# Reading the swaps in a nanobody designed against cysteine dioxygenase

The target was cysteine dioxygenase from Flavobacteriales.

Target sequence, possibly a single domain of the protein: MKNTAGLQSLRQVLDDLVTKKPLSFEEICDLLFTYDYNDFNKIFPLSVTEVERGTYQRIPIYSGDVVAFIMLWGIDNCSAIHDHGNYDGRIKILKGSLTEVSYRKNSNFIEYDARTFANQGDIFAEELGGIHSIINNCEEISASLHIYRTSKLDLEGCKIFDTENRRIAILSKEATSCSWDLPENCYKEIFFI

Starting nanobody, numbered sequentially rather than by an antibody scheme: QVQLQESGGGLVQAGGSLRLSCAASGRLASDLNMGWFRQAPGKEREFVAAVTAEDGSTYYADSVKGRFTISRDNAKNTVFLQMNSLKPEDTAVYYCAGNYNSRISEDPFMYQYWGKGTQVTVSS

Folding the sequences together gives this model.
Amino acid sequence: MKNTAGLQSLRQVLDDLVTKKPLSFEEICDLLFTYDYNDFNKIFPLSVTEVERGTYQRIPIYSGDVVAFIMLWGIDNCSAIHDHGNYDGRIKILKGSLTEVSYRKNSNFIEYDARTFANQGDIFAEELGGIHSIINNCEEISASLHIYRTSKLDLEGCKIFDTENRRIAILSKEATSCSWDLPENCYKEIFFI
Amino acid sequence: QVQLQESGGGLVQAGGSLRLSCAASGRLASDLNMGWFRQAPGKEREFVAAVTAEDGSTYYADSVKGRFTISRDNAKNTVFLQMNSLKPEDTAVYYCAGNYNSRISEDPFMYQYWGKGTQVTVSS
Repeated sequence: MKNTAGLQSLRQVLDDLVTKKPLSFEEICDLLFTYDYNDFNKIFPLSVTEVERGTYQRIPIYSGDVVAFIMLWGIDNCSAIHDHGNYDGRIKILKGSLTEVSYRKNSNFIEYDARTFANQGDIFAEELGGIHSIINNCEEISASLHIYRTSKLDLEGCKIFDTENRRIAILSKEATSCSWDLPENCYKEIFFI
Repeated sequence: QVQLQESGGGLVQAGGSLRLSCAASGRLASDLNMGWFRQAPGKEREFVAAVTAEDGSTYYADSVKGRFTISRDNAKNTVFLQMNSLKPEDTAVYYCAGNYNSRISEDPFMYQYWGKGTQVTVSS
């Protein structure tokens, strides 16, 4: 639903978010989720950003009382299993598809809970305390728009989980992603279970 | 993939000058807005200056206005930070940063590419 009469351009919307009175988290979600991949790609270099297999790239969209960014998920990419201890959010699939694998705590560690398959246009919530991993199952790069209820995207204190090696890491302030492949100073502690 | 490489850091006496460079390489590097952030030990990374790709507009943090000048050589995809009248409080690791957004932001979150940093030390 792009370029129809009565819908503001995404560029104007983003300008208004910066220059006018702040909107609430809910209002920002309702507003930005009306736009599709092609609208964002006119402003941000989504289609021309290189994403290696097994990795992702983050394209920042907005920063204020909430933060918004687009994740470009490489082919075969799978985020580390991680929790959301500090803020909640909403995700819209802009292109391709993603699978969310959720986990729950048990007495010793975590265990598989469910899979949720999300297709282009789907919107889902990331709740406080949720534990999950995100997988790109497509044979192409998938894109998702993320909006989080926070003024800073800060990973300090977030946990990542490795079910195969039965370990948990607590991320430091230096962490840039939920990954086991970061420099050592990105981990406050690593526990073996 | 875009890569940013800083150079020109070092030790200088208060009142002195340094010039930092940041070379951008990779596909679409010429389209990046580019700027500088700095981080002193124990402090958060803070905005210093930026220049847009589109029209070369420049922006400065209040703490460096009048002392620092940012400039850009589009043919070489290189950005320079001329730092004059340096003070001990300018001591920090200086990071080059880049983004494709149409607007300059002082928020580090809005920058997608970062260099590894270059140390600037201003002695009294």

Every structure and outcome described here was predicted by computation, and none was measured.

## Trial 1: L28A and F109W

The swaps L28A in the binder's CDR1 loop and F109W in its CDR3 loop were together disfavored by the calculation. One trimmed a leucine to a methyl group, and the other enlarged an aromatic ring. Neither the starting design nor this variant could be placed reliably on the target, so no contact explained the result.

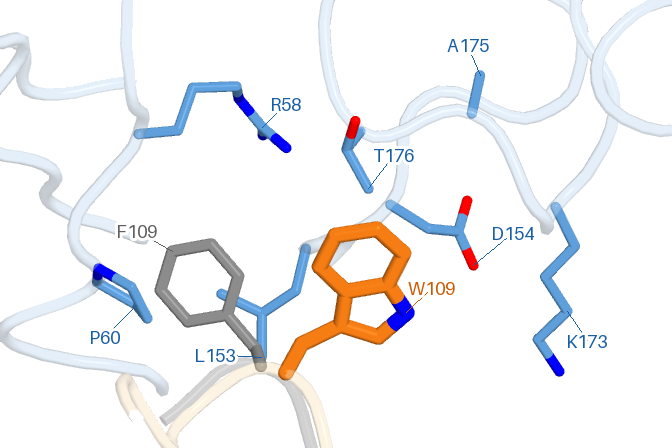
F109W, with the old side chain in gray, the new one in orange, and target residues including Pro60, Leu153, Asp154 and Thr176 in blue. Only one of the repeated predictions is pictured each time, with dashes for its possible hydrogen bonds; the description keeps to bonds found in a majority of the models.

## Trial 2: R27Y and F109M

Combining R27Y with F109M was predicted to impair binding relative to the starting design. CDR1 exchanged a positive charge for an aromatic ring, while CDR3 exchanged a ring for a flexible, sulfur-containing chain. The binder's position remained uncertain, and the effects of the two swaps could not be separated.

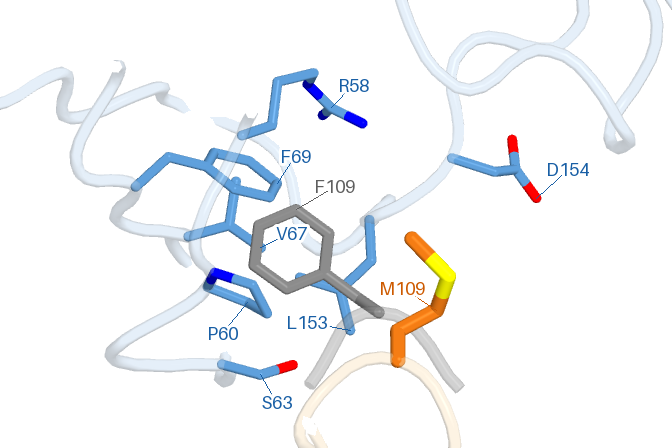
F109M, shown with target residues including Pro60, Ser63, Val67 and Phe69.

## Trial 3: Y100F and M110Q

The calculation disfavored Y100F paired with M110Q, both in CDR3. The first removed a hydroxyl while keeping the ring, and the second put a polar amide in place of a hydrophobic chain of similar length. With no dependable model of either complex, the cause stayed unknown.

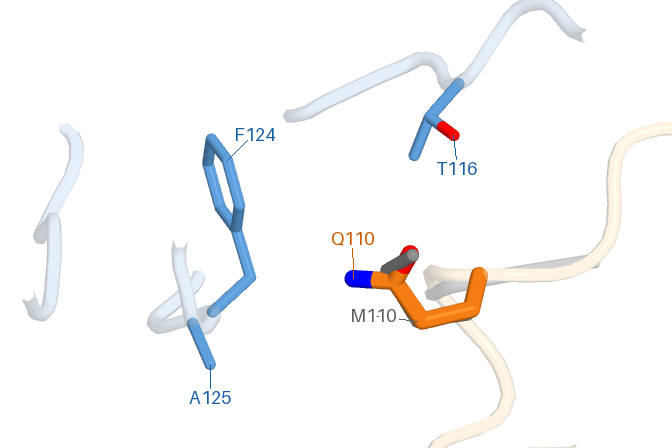
M110Q, with the old binder overlaid on the new pose and target Thr116, Phe124 and Ala125 drawn.

## Trial 4: F109R

On its own, F109R was predicted to impair binding. A long, positively charged side chain replaced the binder's hydrophobic Phe109. This suggested that arginine suited the position less well than phenylalanine, although the docking was too uncertain to show why.

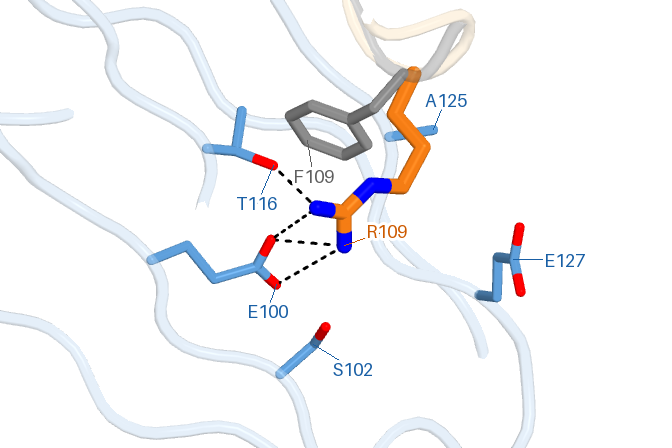
F109R, with the old binder overlaid on the new pose and target residues including Glu100, Thr116 and Glu127 drawn.

## Trial 5: Q112D

The swap Q112D was disfavored by the calculation. It shortened a side chain near the end of CDR3 and gave it a negative charge. The binder again lacked a well-defined position, so the result could not be traced to any part of the target.

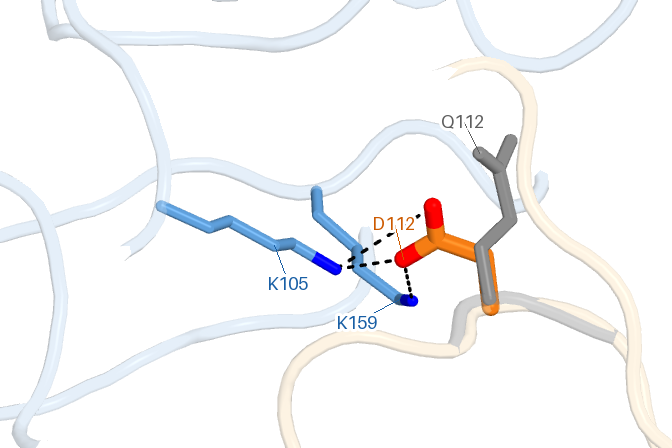
Q112D, with the old binder superimposed on the new pose and target Lys105 and Lys159 drawn.

## Trial 6: R103L and F109S

Together, R103L and F109S were predicted to impair binding. Within CDR3, a charged residue became hydrophobic and an aromatic one became small and polar. No trustworthy contacts were available to interpret, and the starting nanobody remained the best design so far.

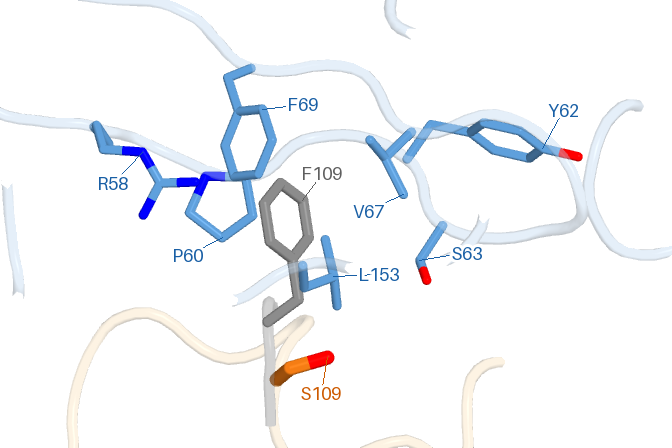
F109S, shown with target residues including Pro60, Tyr62, Phe69 and Leu153.

## Trial 7: N101Q

The swap N101Q in CDR3 was favored by the calculation and gave a new best design so far. With Asn101 the binder had had no reliable placement, but now it took up a defined one. Its Gln101 lay against target Phe44 and formed a hydrogen bond to the backbone of target Pro60.

Glutamine carries the same amide as asparagine on a chain one methylene longer. That extra length plausibly let the amide reach the backbone while offering more nonpolar surface to the target's ring.

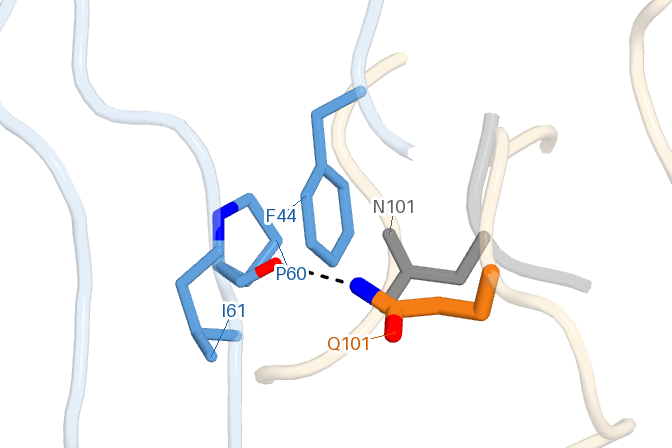
N101Q, shown with target Phe44, Pro60 and Ile61.

## Trial 8: F109W

Added to the Gln101 design, F109W was predicted to impair binding severely. The binder's Phe109 had rested against target Pro60, Ser63, Val67 and Phe69, a mostly nonpolar patch well suited to a phenyl ring. With tryptophan there, the binder could no longer be placed with confidence. The larger ring may not have fitted this arrangement of the loop, and Phe109 was retained.

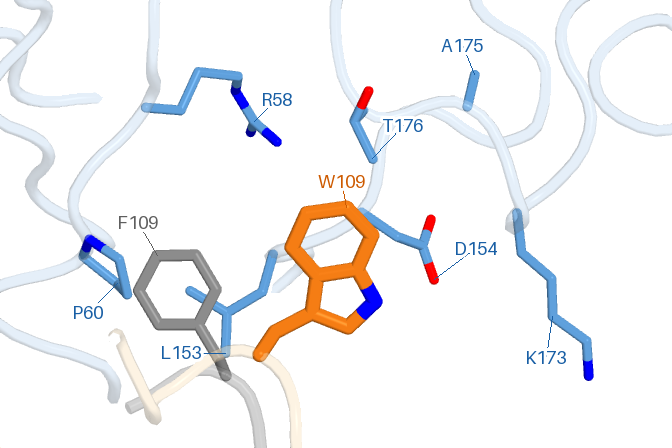
F109W, shown with target residues including Arg58, Pro60, Leu153 and Asp154.

## Trial 9: L28H and R103Y

The pair L28H and R103Y was predicted to improve binding, and both swaps were carried forward alongside Gln101. In CDR1, Leu28 had touched target Pro45, whereas His28 reached both Pro45 and Val48. In CDR3, Arg103 had lain against target Asp15 and Thr19, forming a salt bridge with the aspartate. Tyr103 gave up those contacts and leaned on target Val18 instead, while the binder's Ser102 gained a hydrogen bond to target Asp15.

An exposed salt bridge competes with water, so a nonpolar contact and a new partner for the aspartate may have made up for its loss. Because the swaps came together, neither could be credited alone.

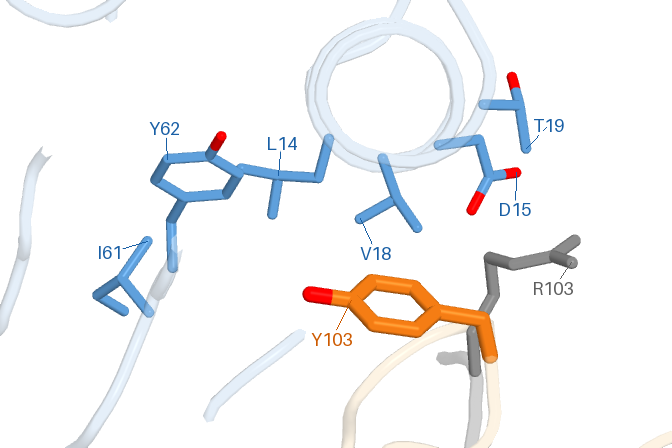
R103Y, shown with target residues including Asp15, Val18 and Thr19.

## Trial 10: S102G and Y113S

The calculation strongly disfavored S102G combined with Y113S, and neither was kept. The binder's Ser102 had supplied the hydrogen bond to target Asp15, while its Tyr113 had only grazed target Thr49. After these CDR3 swaps, the complex lost its defined arrangement.

Glycine removed the hydrogen-bonding hydroxyl and probably loosened the loop. The tyrosine might also have supported the binder's own structure, so its faint target contact did not rule it out as a cause.

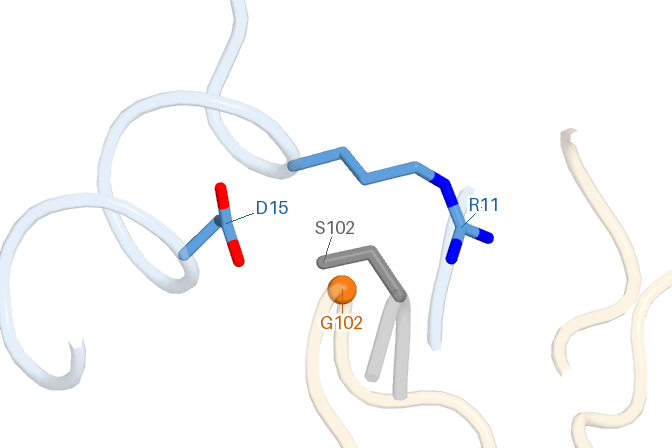
S102G, shown with target Arg11 and Asp15.

## Trial 11: D107N and Y111A

Making D107N and Y111A together was predicted to impair binding greatly, which left the best design so far unchanged. In CDR3, Asp107 had formed a hydrogen bond to target Ser63, and Tyr111 had made marginal contact with target Pro60. The variant had no reliable position on the target.

A neutral amide generally accepts hydrogen bonds less strongly than a carboxylate, and replacing tyrosine with alanine can remove a loop's internal support. Either effect could have contributed.

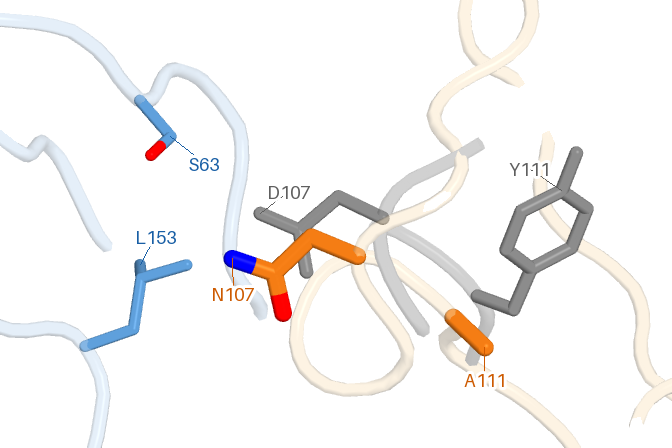
D107N and Y111A, shown with target Ser63 and Leu153.

## Trial 12: Q101L and F109W

The combination of Q101L and F109W was favored by the calculation, and both entered the best design so far. The binder's Leu101 gave up glutamine's hydrogen bond to the backbone of target Pro60, but kept the contact with target Phe44 and added target Ile61. Both were natural partners for a branched hydrophobic side chain.

The binder's Phe109 had by then been lying against target Val67, Phe69 and Leu153. Trp109 instead met target Leu153, Asp154 and Thr176. Elsewhere, binder Asp107 gained contact with target Leu153, and Glu44 of the binder's framework formed a salt bridge with target Lys173.

F109W had been disfavored with L28A in trial 1 and strongly disfavored alone in trial 8, so its effect appeared to depend on context. Leu101, or the previously added His28 and Tyr103, may have positioned the binder so that the larger ring could use a neighboring surface. This trial did not establish whether tryptophan helped or was merely tolerated.

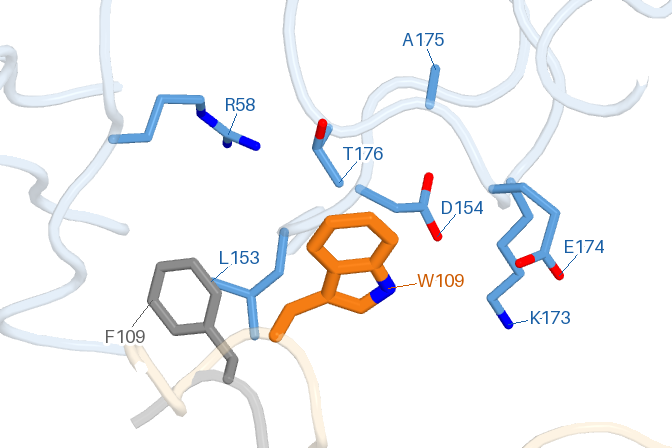
F109W, shown with target residues including Leu153, Asp154, Lys173 and Thr176.

## Trial 13: N33T

The swap N33T in CDR1 was predicted to improve binding and was carried forward. Neither Asn33 nor Thr33 made persistent contact with the target. Elsewhere, the backbone of binder Tyr100 gained a hydrogen bond to target Arg11, while Glu54 in CDR2 came near target Asp15, a potentially repulsive pairing of negative charges.

Contacts at the swapped position therefore did not explain the gain. The branched threonine may have acted indirectly, by adjusting how the binder's loops sat.

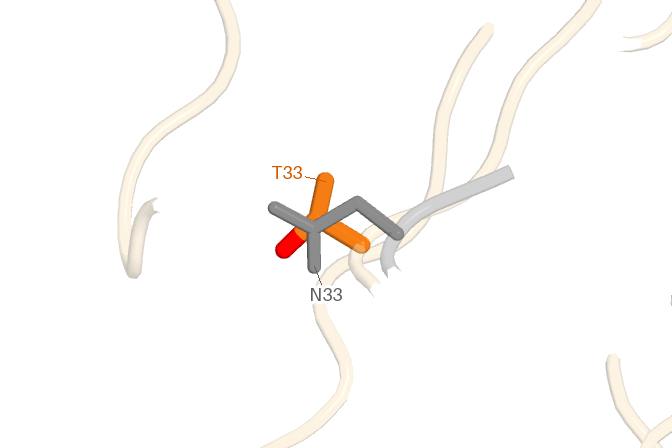
N33T, with no target residue near enough to be drawn.

## Trial 14: Y100S

The calculation strongly disfavored Y100S, so the tyrosine stayed. The binder's Tyr100 had spread across target Ile43, Phe44 and Pro45, with its backbone bonded to target Arg11. Ser100 retained only the Phe44 contact, and a hydrogen bond from binder Gln1 to the backbone of target Glu50 also disappeared.

Serine offered a hydroxyl but no ring. The likeliest reading was that this hydrophobic stretch of the target needed a broad side chain to cover it.

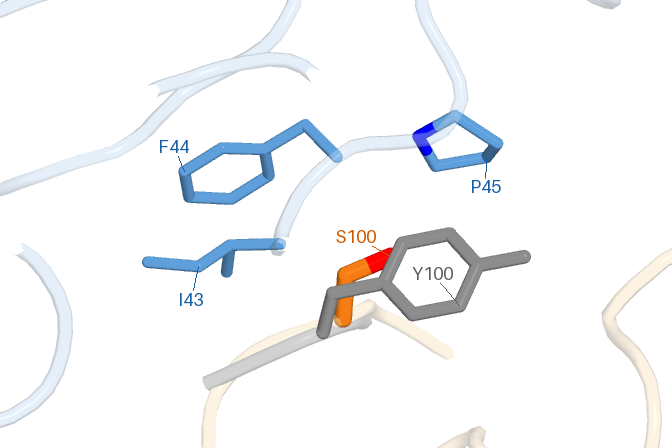
Y100S, shown with target Ile43, Phe44 and Pro45.

## Trial 15: L101N

The swap L101N, which restored the starting residue, was predicted to impair binding and was not kept. The binder's Leu101 had nestled against target Phe44 and Ile61. Asn101 still touched Phe44, but replaced the packing against Ile61 with a hydrogen bond to its backbone. The hydrogen bonds from binder Gln1 to target Glu50 and from binder Tyr100 to target Arg11 were lost, and binder Glu54 no longer sat close to target Asp15.

Leucine and asparagine are similar in shape, so the comparison suggested that nonpolar surface was worth more here than a hydrogen bond. That also fitted the earlier preference for glutamine, with its extra methylene, over asparagine.

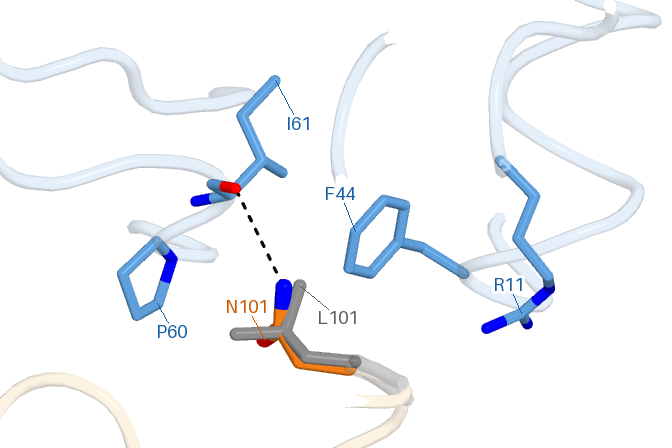
L101N, shown with target Arg11, Phe44, Pro60 and Ile61.

## The final design and what the predictions favored

The best design overall came from trial 13 and differed from the start by L28H, N33T, N101L, R103Y and F109W. It was strongly favored over the starting nanobody, and its interface was predicted with confidence.

Final sequence: QVQLQESGGGLVQAGGSLRLSCAASGRHASDLTMGWFRQAPGKEREFVAAVTAEDGSTYYADSVKGRFTISRDNAKNTVFLQMNSLKPEDTAVYYCAGNYLSYISEDPWMYQYWGKGTQVTVSS

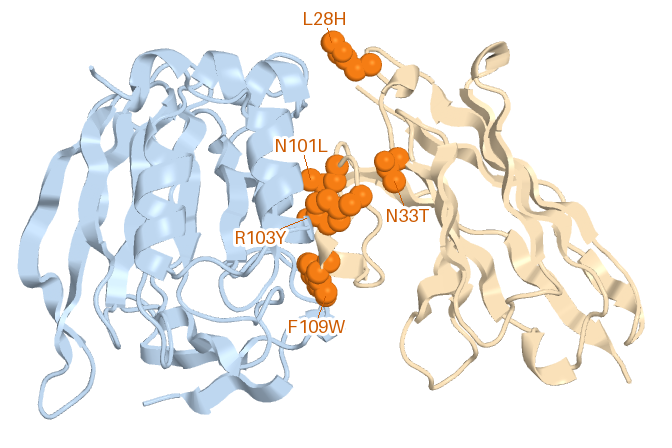
The whole final complex, with the target in pale blue, the binder in pale orange, and side chains that differ from the start as orange spheres.

The predictions favored a largely hydrophobic interface carried by CDR3. The clearest evidence was for a broad aromatic side chain at binder position 100, covering target Ile43 through Pro45, and a nonpolar one at 101, meeting target Phe44 and Ile61. Binder Tyr103 against target Val18, Trp109 against target Leu153, and His28 against target Pro45 were favored only in paired swaps. Threonine was preferred to asparagine at binder position 33 despite having no lasting target contact.

Unchanged binder residues extended this surface: Met110 lay against target Pro60, Tyr62, Ser63 and Leu153, Gln112 against target Ile59, and Arg27 against target Val48. Polar links joined binder Ser102 to target Asp15, binder Glu44 to target Lys173, and binder Gln1 to the backbone of target Glu50.

The calculations argued against serine at binder position 100, asparagine at 101, and the paired removal of Ser102 and Tyr113 or of Asp107 and Tyr111. They also argued against treating a larger ring as an automatic gain, since tryptophan at 109 appeared in favored designs only alongside His28, Leu101 and Tyr103.